A helical surface that places exposed leucine, methionine and isoleucine side chains beside several carboxylates poses a double problem: a binder must cover the nonpolar groups without leaving the acids stripped of water and unpaired. The target here, a response regulator receiver domain-containing protein from Hyphomicrobiales, presented such a site. All structures and outcomes were computed rather than measured, with each effect judged by comparing predicted interfaces.

Target sequence: MVGGARGCKVLVVDDESLVVMLIEDMLGELGHEMTASAAHLDRALELARNHEFDLAILEINLAGKSIHPVARALKDRNIAFVFASGYDSSDILSEFEDTPIVGKPFEIERLAEAISRALSMNGRAI

Starting nanobody: DVQLQESGGGLVQAGGSLRLSCAASGSLSSMISKGWWRQAPGKEREFVARIFLEDTIYLADSVKGRFTISIDSAENTLALQMNRLKPEDTAVYYCFARNRNKYWGQGTQVTVSS

Predicted complex (target, then binder):
């Protein structure tokens, strides 16, 4: 077991404010910190390109728009991310098929596992 | 805007029980998240328990089976029932609630003697 994942600074991208608040609470309970959030694609792209953080949690369908441009920007920066998916999941491009997905409604243990896996994939200790 | 005030802390022998209460100046049932955190001397503040919305409860592993969190809507108070207390439960306990803004109480001391 590797404990290097503690204290991550996290970007959360989701258009539902209640979901963002729940994720922020869960992150804090896990020892992480939500340092930025976005509800719209343009803001999410700005943050994905310019903001400093260790991990992102990305809603696949952001107010009817695809999250894939954000995921691509993060991949280009070698920043770990996980997808958040509702029951009616949207398509995920094959280039992201190995990215961890956390289903809604969230369970904190599933979120923790997805975060650990995403960080491990980017060479970060789990 | 929302003010939180804890009560019910004190000194108790190991194995005993305490009930903490948190009174709020605004409706607790309308808060998105509400709960309890604690801070022992020399340690970082750590999560104890929360209620999300009306009924989604999460407890830290260290207190599962011993602590119960509840809201009394009539009294507008958040409660933490602490049973089978251990010396390692000794800490200042803080009430927490949020909507967009986060609100913290002043804290109440719980001391568990061995």
């Amino acid at each position: 077991m590797v404990g290097g994942a503690r204290g991550c600074k996290v970007l959360v991208v989701d258009d539902e404010s209640l979901v963002v608040m729940l994720i922020e609470d869960m992150l804090g309970e896990l020892g992480h910190e939500m340092t930025a959030s976005a509800a719209h694609l343009d803001r999410a792209l700005e943050l994905a390109r310019n903001h400093e953080f260790d991990l992102a949690i990305l809603e696949i369908n952001l107010a009817g728009k695809s999250i894939h441009p954000v995921a691509r920007a993060l991949k280009d920066r070698n920043i770990a991310f996980v997808f958040a998916s509702g029951y009616d999941s949207s398509d995920i491009l094959s280039e992201f098929e190995d990215t961890p997905i956390v289903g809604k409604p969230f369970e904190i243990e599933r979120l923790a596992e997805a975060i650990s896996r995403a960080l491990s994939m980017n060479g970060r200790a789990i | 805007d929302v003010q939180l005030q804890e009560s019910g802390g004190g000194l108790v022998q190991a194995g005993g029980s305490l009930r903490l209460s948190c009174a709020a100046s605004g409706s607790l049932s309308s808060m998105i998240s509400k709960g309890w955190w604690r801070q022992a001397p020399g340690k970082e503040r750590e999560f104890v328990a929360r209620i999300f919305l009306e009924d989604t409860i999460y407890l830290a592993d260290s207190v599962k089976g011993r602590f119960t969190i509840s809201i009394d809507s009539a009294e507008n108070t958040l409660a933490l029932q602490m049973n089978r207390l251990k010396p390692e439960d000794t800490a200042v306990y803080y009430c927490f609630a949020r909507n967009r803004n986060k609100y913290w109480g002043q804290g109440t001391q719980v001391t568990v003697s061995s």

Numbering is sequential along each chain and follows no antibody scheme. In the starting model, binder Ile32, Phe52 and Tyr58 covered target Leu18, Met21, Leu22 and Ile108, while binder Ser33, Arg50, Arg98 and Lys102 engaged target Glu24, Asp25 and Glu29. Each round modified the incumbent, the best design up to that point.

## Round 1

Ile32→Val/Tyr58→Val shortened a CDR1 residue lying against target Leu18 and Met21 and a CDR2 residue against target Ile108. The variant ranked better and became the incumbent. Both valines kept those contacts, suggesting that compact aliphatic groups sufficed to cover these nonpolar spots.

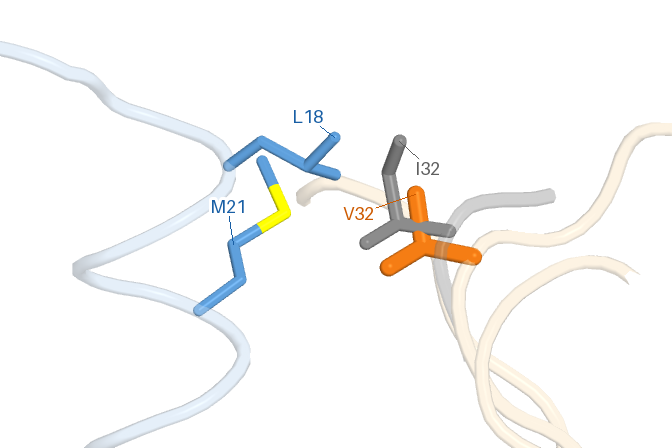
Ile32→Val, with the old side chain in gray, the new in orange, and target Leu18 and Met21 in blue. These views use one predicted model apiece and draw its polar contacts as dashes; the text follows the consensus of the predictions, so the two can differ.

## Round 2

In Ser30→Asp/Thr56→Asn/Asn99→Asp, only Asn99 had reached the target, grazing its Met21. The set was predicted to improve binding and was carried forward. Asp30 made no lasting contact, Asn56 brushed target Leu22, and Asp99 still grazed Met21. Binder Phe52 gained packing against Met21, while binder Arg50 lost its packing against target Glu29. The loops may have settled differently, but no single substitution could be credited.

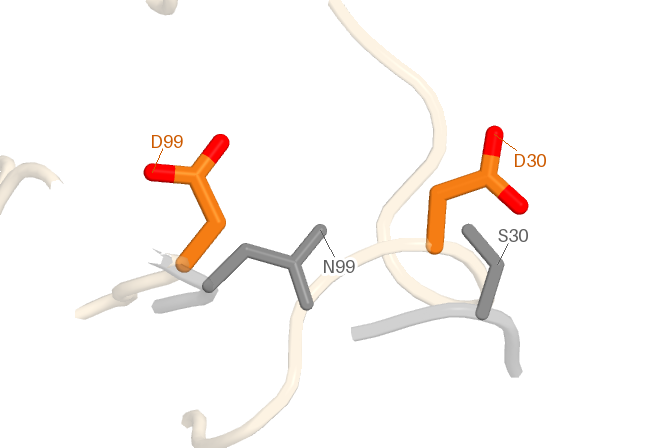
Asn99→Asp and Ser30→Asp, with no target residue near enough to draw.

## Round 3

Asp99→Asn/Arg100→Gly altered two CDR3 residues at the fringe of target Met21. The variant came out far behind in the prediction and could not be placed reliably on the target. Since earlier designs had accommodated Asn99, a loop loosened by glycine was the likelier cause.

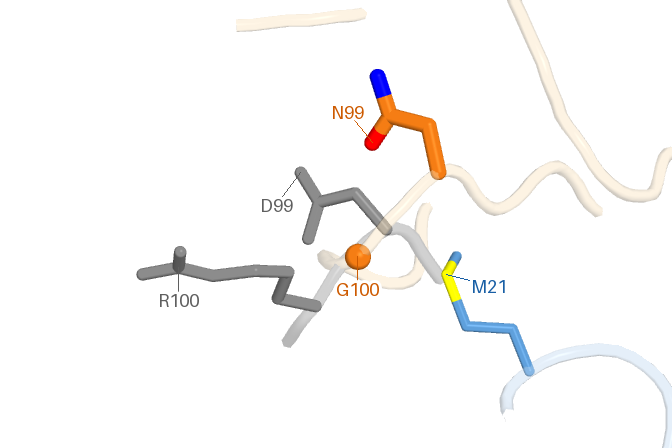
Arg100→Gly and Asp99→Asn beside target Met21.

## Round 4

Phe52→Leu/Leu53→Asn replaced a ring resting on target Met21 and Leu22 and a neighbor that skimmed target Leu18. The pair was predicted to impair binding severely. Leu52 retained only Leu22, and Asn53 had no stable partner. Binder Val32 also lost Met21, and binder Ser33 its hydrogen bond to target Asp25, so nonpolar bulk in CDR2 may have helped to seat CDR1.

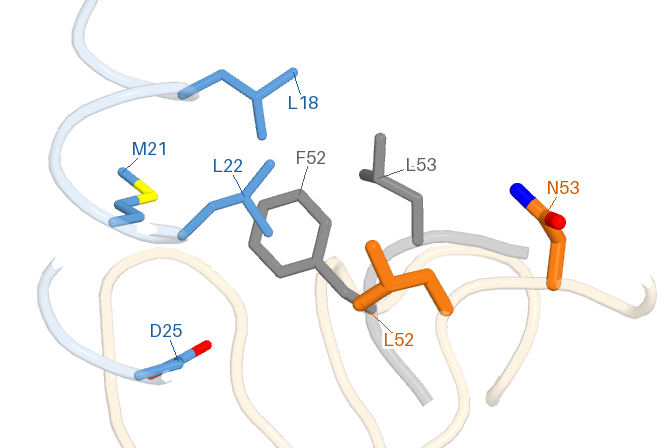
Phe52→Leu and Leu53→Asn with target Leu18, Met21, Leu22 and Asp25.

## Round 5

Val32→Ile/Ile57→Thr/Asn101→Arg enlarged the residue on target Leu18 and Met21 and changed two that lacked persistent contacts. The substitutions were predicted to be tolerated, with essentially no change in rank, and the incumbent stayed. Ile32 touched the same pair, Thr57 and Arg101 remained unengaged, and binder Arg50 regained packing against target Glu29. Position 32 apparently accepted either branched side chain.

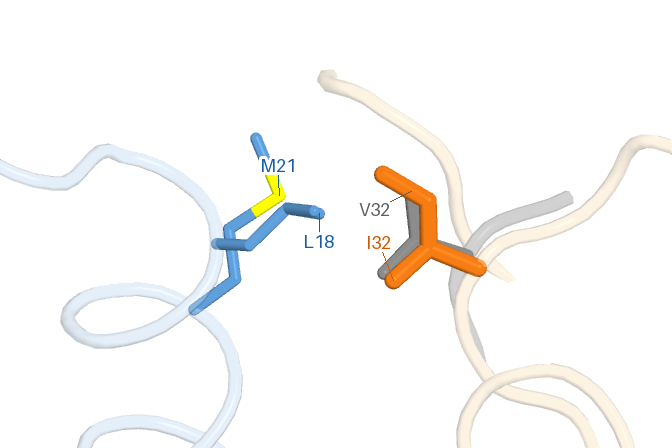
Val32→Ile against target Leu18 and Met21.

## Round 6

Asp30→Ser/Val32→Phe/Asn56→Thr put a ring where valine met target Leu18 and Met21, and reverted both the unengaged Asp30 and Asn56, which bordered target Leu22. This design ranked far worse, with no dependable binding geometry. Ser30 and Thr56 had been accommodated before, which pointed to crowding by phenylalanine.

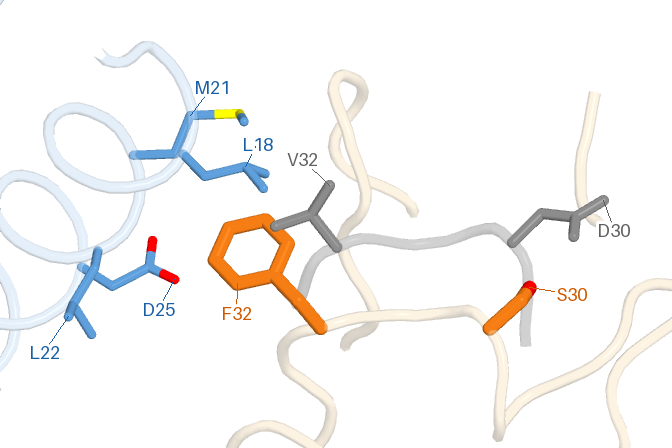
Val32→Phe and Asp30→Ser with target Leu18, Met21, Leu22 and Asp25.

## Round 7

Asn56→Thr/Val58→Tyr/Asp99→Asn restored three starting residues. Val58 had rested on target Ile108, while Asn56 and Asp99 had lightly touched target Leu22 and Met21, respectively. The variant ranked worse. Tyr58 and Asn99 kept their partners, but Thr56 lost Leu22. Binder Phe52 also left Met21 as binder Arg50 returned to packing against target Glu29. This reversed the shift of round 2, consistent with a benefit from fuller coverage of Met21.

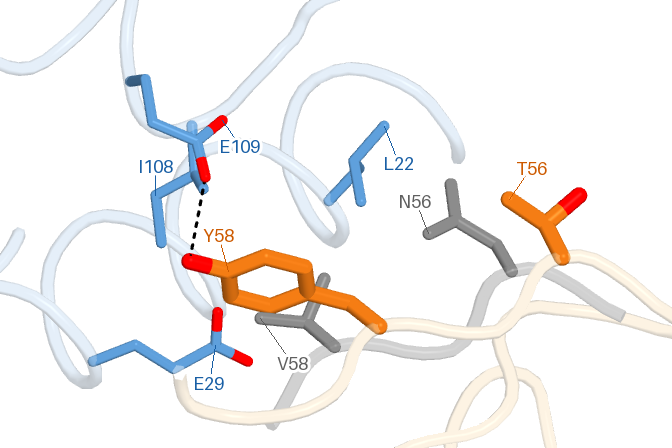
Val58→Tyr and Asn56→Thr with target Leu22, Glu29, Ile108 and Glu109.

## Round 8

Of the residues changed in Ser29→Phe/Val32→Ile/Glu54→Asp, only Val32 had steady partners, target Leu18 and Met21. The combination was predicted to be highly damaging, and the binder's placement became uncertain. Ile32 had been tolerated earlier, casting suspicion on the other two substitutions, but the contacts offered no explanation.

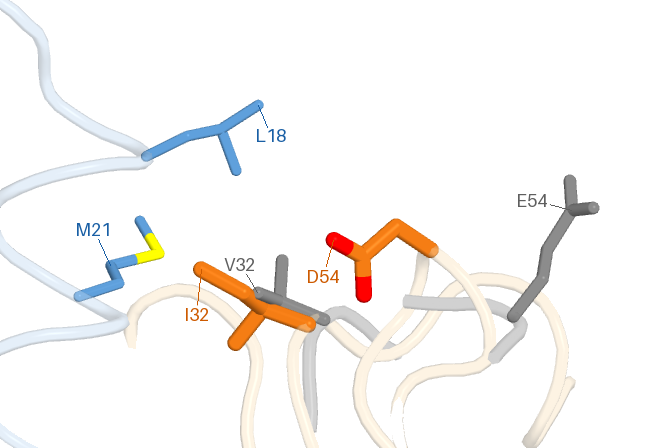
Val32→Ile and Glu54→Asp, overlaid on the incumbent's pose, with target Leu18 and Met21.

## Round 9

Asp99→Leu/Arg100→Val exchanged two charged residues at the edge of target Met21 for nonpolar ones. The prediction put this variant far behind and yielded no well-defined complex. Losing a small polar residue at 99 might have disturbed the CDR3 turn, although this round could not separate the two substitutions.

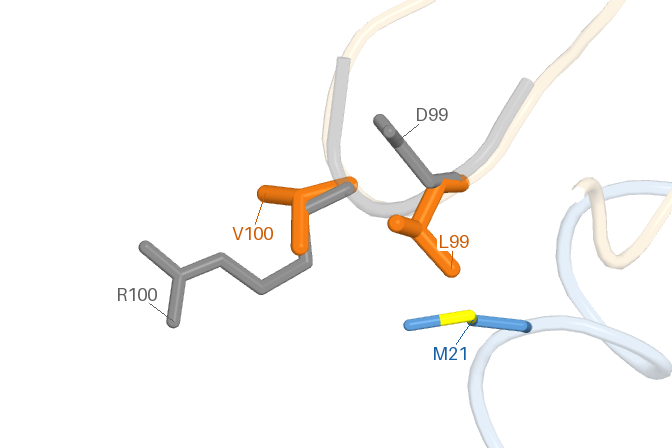
Asp99→Leu and Arg100→Val, overlaid on the incumbent's pose, near target Met21.

## Round 10

Arg98→Lys/Asp99→Ser changed an arginine that lay on target Met21 and formed salt bridges with target Glu24 and Asp25, along with a neighbor that only grazed Met21. Binding was predicted to be greatly impaired, and no reliable orientation emerged. Lysine preserves the charge but lacks the flat guanidinium group, which may have been needed to span both acids. Ser99 could also have contributed.

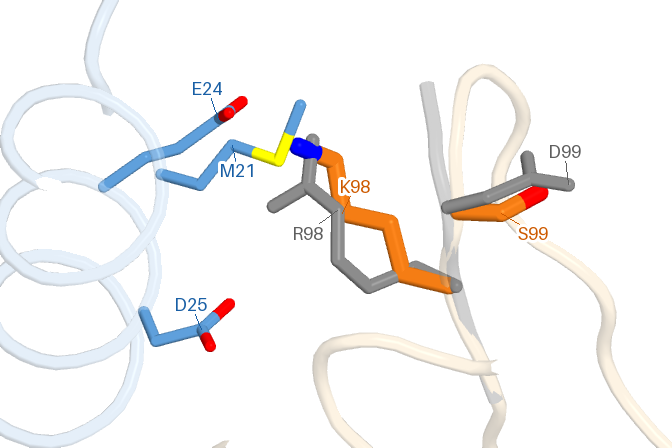
Arg98→Lys and Asp99→Ser, overlaid on the incumbent's pose, with target Met21, Glu24 and Asp25.

## Round 11

Val32→Met/Arg98→Pro/Lys102→Tyr replaced the valine on target Leu18 and Met21, the arginine on target Met21, Glu24 and Asp25, and a lysine paired with Glu24. The variant ranked far worse. It docked differently, with Met32 on target Met26, Pro98 on target Leu18, and Tyr102 on target Val19 and Lys104. The missing salt bridges had probably helped to fix the original orientation.

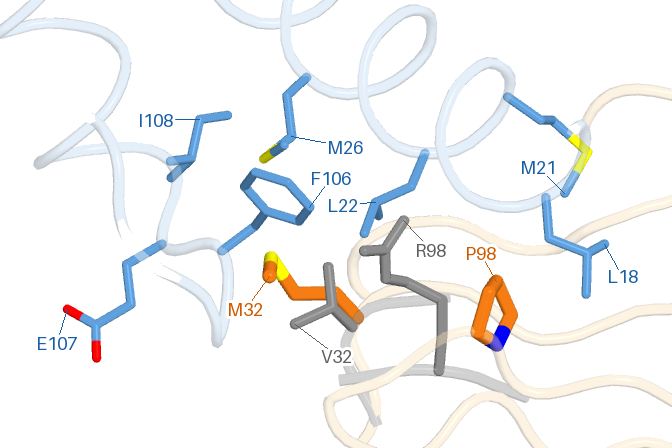
Val32→Met and Arg98→Pro, with the incumbent overlaid on the variant's pose, among target residues including Leu18, Met21, Leu22 and Met26.

## Round 12

Asn56→Thr/Arg100→Gly altered marginal contacts with target Leu22 and Met21, respectively. The pair was predicted to be strongly damaging and left the docking unresolved. As in round 3, glycine at 100 was the main suspect, since Thr56 had allowed a defined complex before.

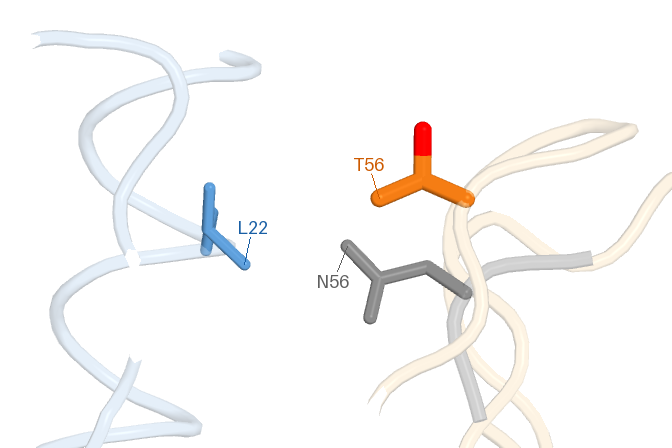
Asn56→Thr beside target Leu22.

## Round 13

Lys34→Met/Arg100→Val removed two positive charges, the first without a steady target partner and the second just reaching target Met21. The variant came out ahead in the prediction and became the incumbent. Met34 stayed off the interface, whereas Val100 packed against Met21. A branched aliphatic group plausibly suited the methionine, though an indirect effect of Met34 remained possible. In hindsight, Leu99 was the likelier liability in round 9.

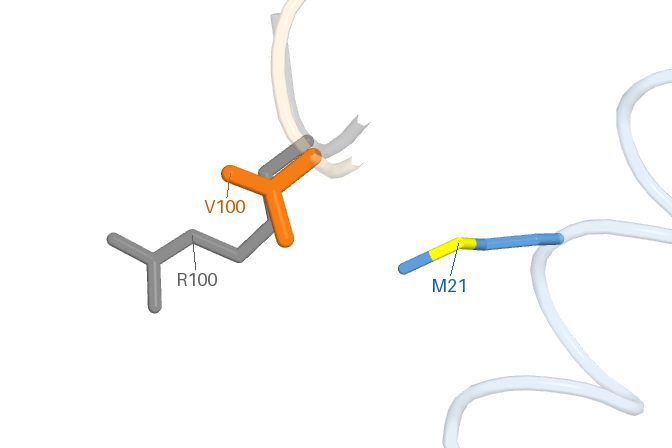
Arg100→Val beside target Met21.

## Round 14

Ser33→Lys/Arg98→Lys replaced the serine hydrogen-bonded to target Asp25 and the arginine spanning target Met21, Glu24 and Asp25. The design ranked far worse, and its position on the target was indeterminate. Positive charge alone seemed insufficient near these acids, perhaps because lysine reproduced neither residue's geometry.

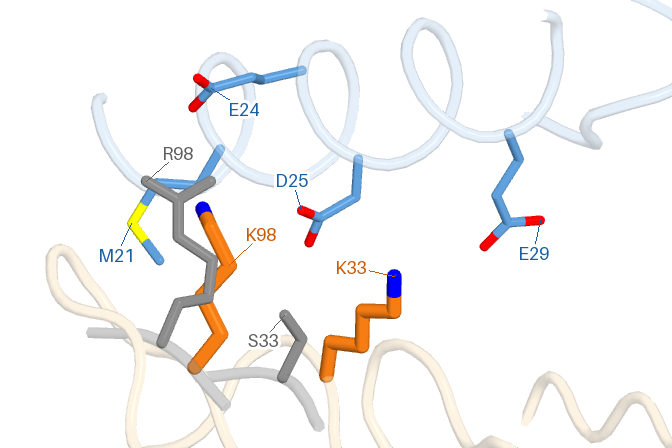
Arg98→Lys and Ser33→Lys with target Met21, Glu24, Asp25 and Glu29.

## Round 15

Ser33→Phe/Leu53→Asn changed the same partner of target Asp25 and the leucine skirting target Leu18. The substitutions were predicted to impair binding sharply, and no trustworthy arrangement was found. A bulky ring without a hydroxyl probably suited Asp25 poorly, but Asn53, shared with round 4, could equally have been responsible.

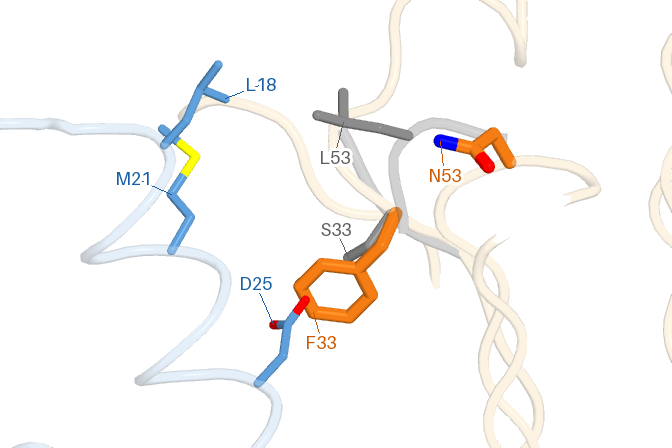
Ser33→Phe and Leu53→Asn, overlaid on the incumbent's pose, with target Leu18, Met21 and Asp25.

## Round 16

Asn56→Thr/Val100→Gly changed a light contact with target Leu22 and removed a side chain seated on target Met21. The variant fell far behind in the prediction, without a settled binding mode. Every design with Gly100 had now fared similarly, suggesting a cost from backbone flexibility as well as lost packing.

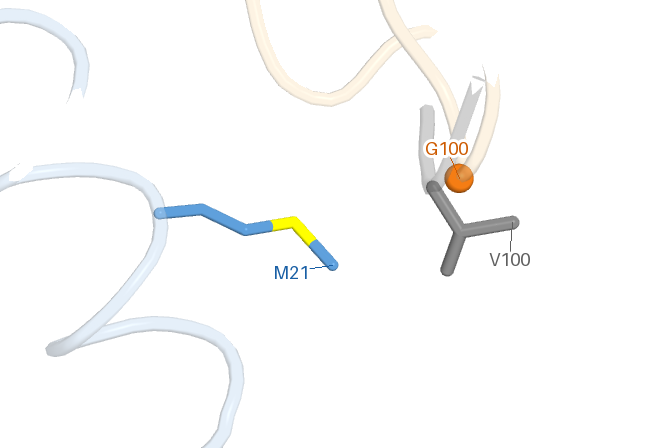
Val100→Gly, overlaid on the incumbent's pose, near target Met21.

## Round 17

Arg98→His/Val100→Trp substituted two residues flanking target Met21, the first also paired with target Glu24 and Asp25. The pair was predicted to be very damaging, and the complex could not be modelled with confidence. Histidine, shorter and mostly neutral, was unlikely to sustain the salt bridges, and tryptophan may have been too large.

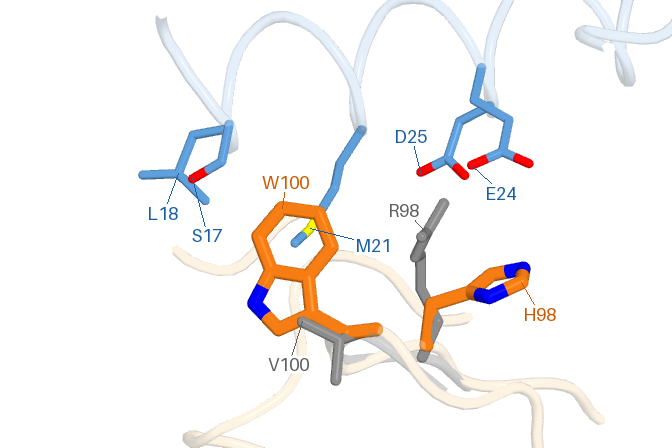
Val100→Trp and Arg98→His, overlaid on the incumbent's pose, with target Ser17, Leu18, Met21, Glu24 and Asp25.

## Final design

The best design came from round 13 and ranked far better than the start. It carried Ser30→Asp/Ile32→Val/Lys34→Met/Thr56→Asn/Tyr58→Val/Asn99→Asp/Arg100→Val, and its interface was predicted with confidence.

Final sequence: DVQLQESGGGLVQAGGSLRLSCAASGSLSDMVSMGWWRQAPGKEREFVARIFLEDNIVLADSVKGRFTISIDSAENTLALQMNRLKPEDTAVYYCFARDVNKYWGQGTQVTVSS

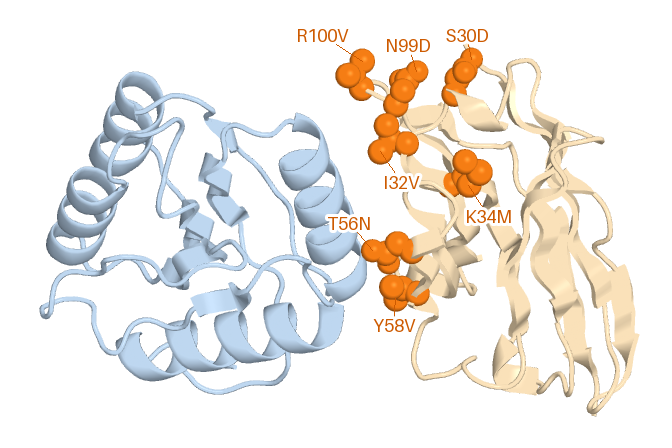
The final complex, with the target in pale blue, the binder in pale orange, and side chains differing from the start as orange spheres.

The predictions favored closely fitted nonpolar cover: a compact branched residue at binder position 32 for target Leu18 and Met21, phenylalanine at 52 for target Met21 and Leu22, valine at 100 for Met21, and valine at 58 for target Ile108.

For the acids, they favored binder Arg98 lying on Met21 and bridging target Glu24 and Asp25, supported by binder Lys102 at Glu24 and the small hydroxyl of binder Ser33 at Asp25. Binder Trp37, Phe47 and Arg50 surrounded target Glu29, and binder Lys64 paired with target Glu109, but these four were never varied.

The predictions disfavored designs that replaced binder Arg98 or Ser33, put glycine at 100, placed phenylalanine or methionine at 32, or reduced nonpolar bulk at 52 and 53. Every variant that gave up binder Asp99 or Asn56 also ranked lower. Because substitutions always came in groups, each of these preferences remained an inference.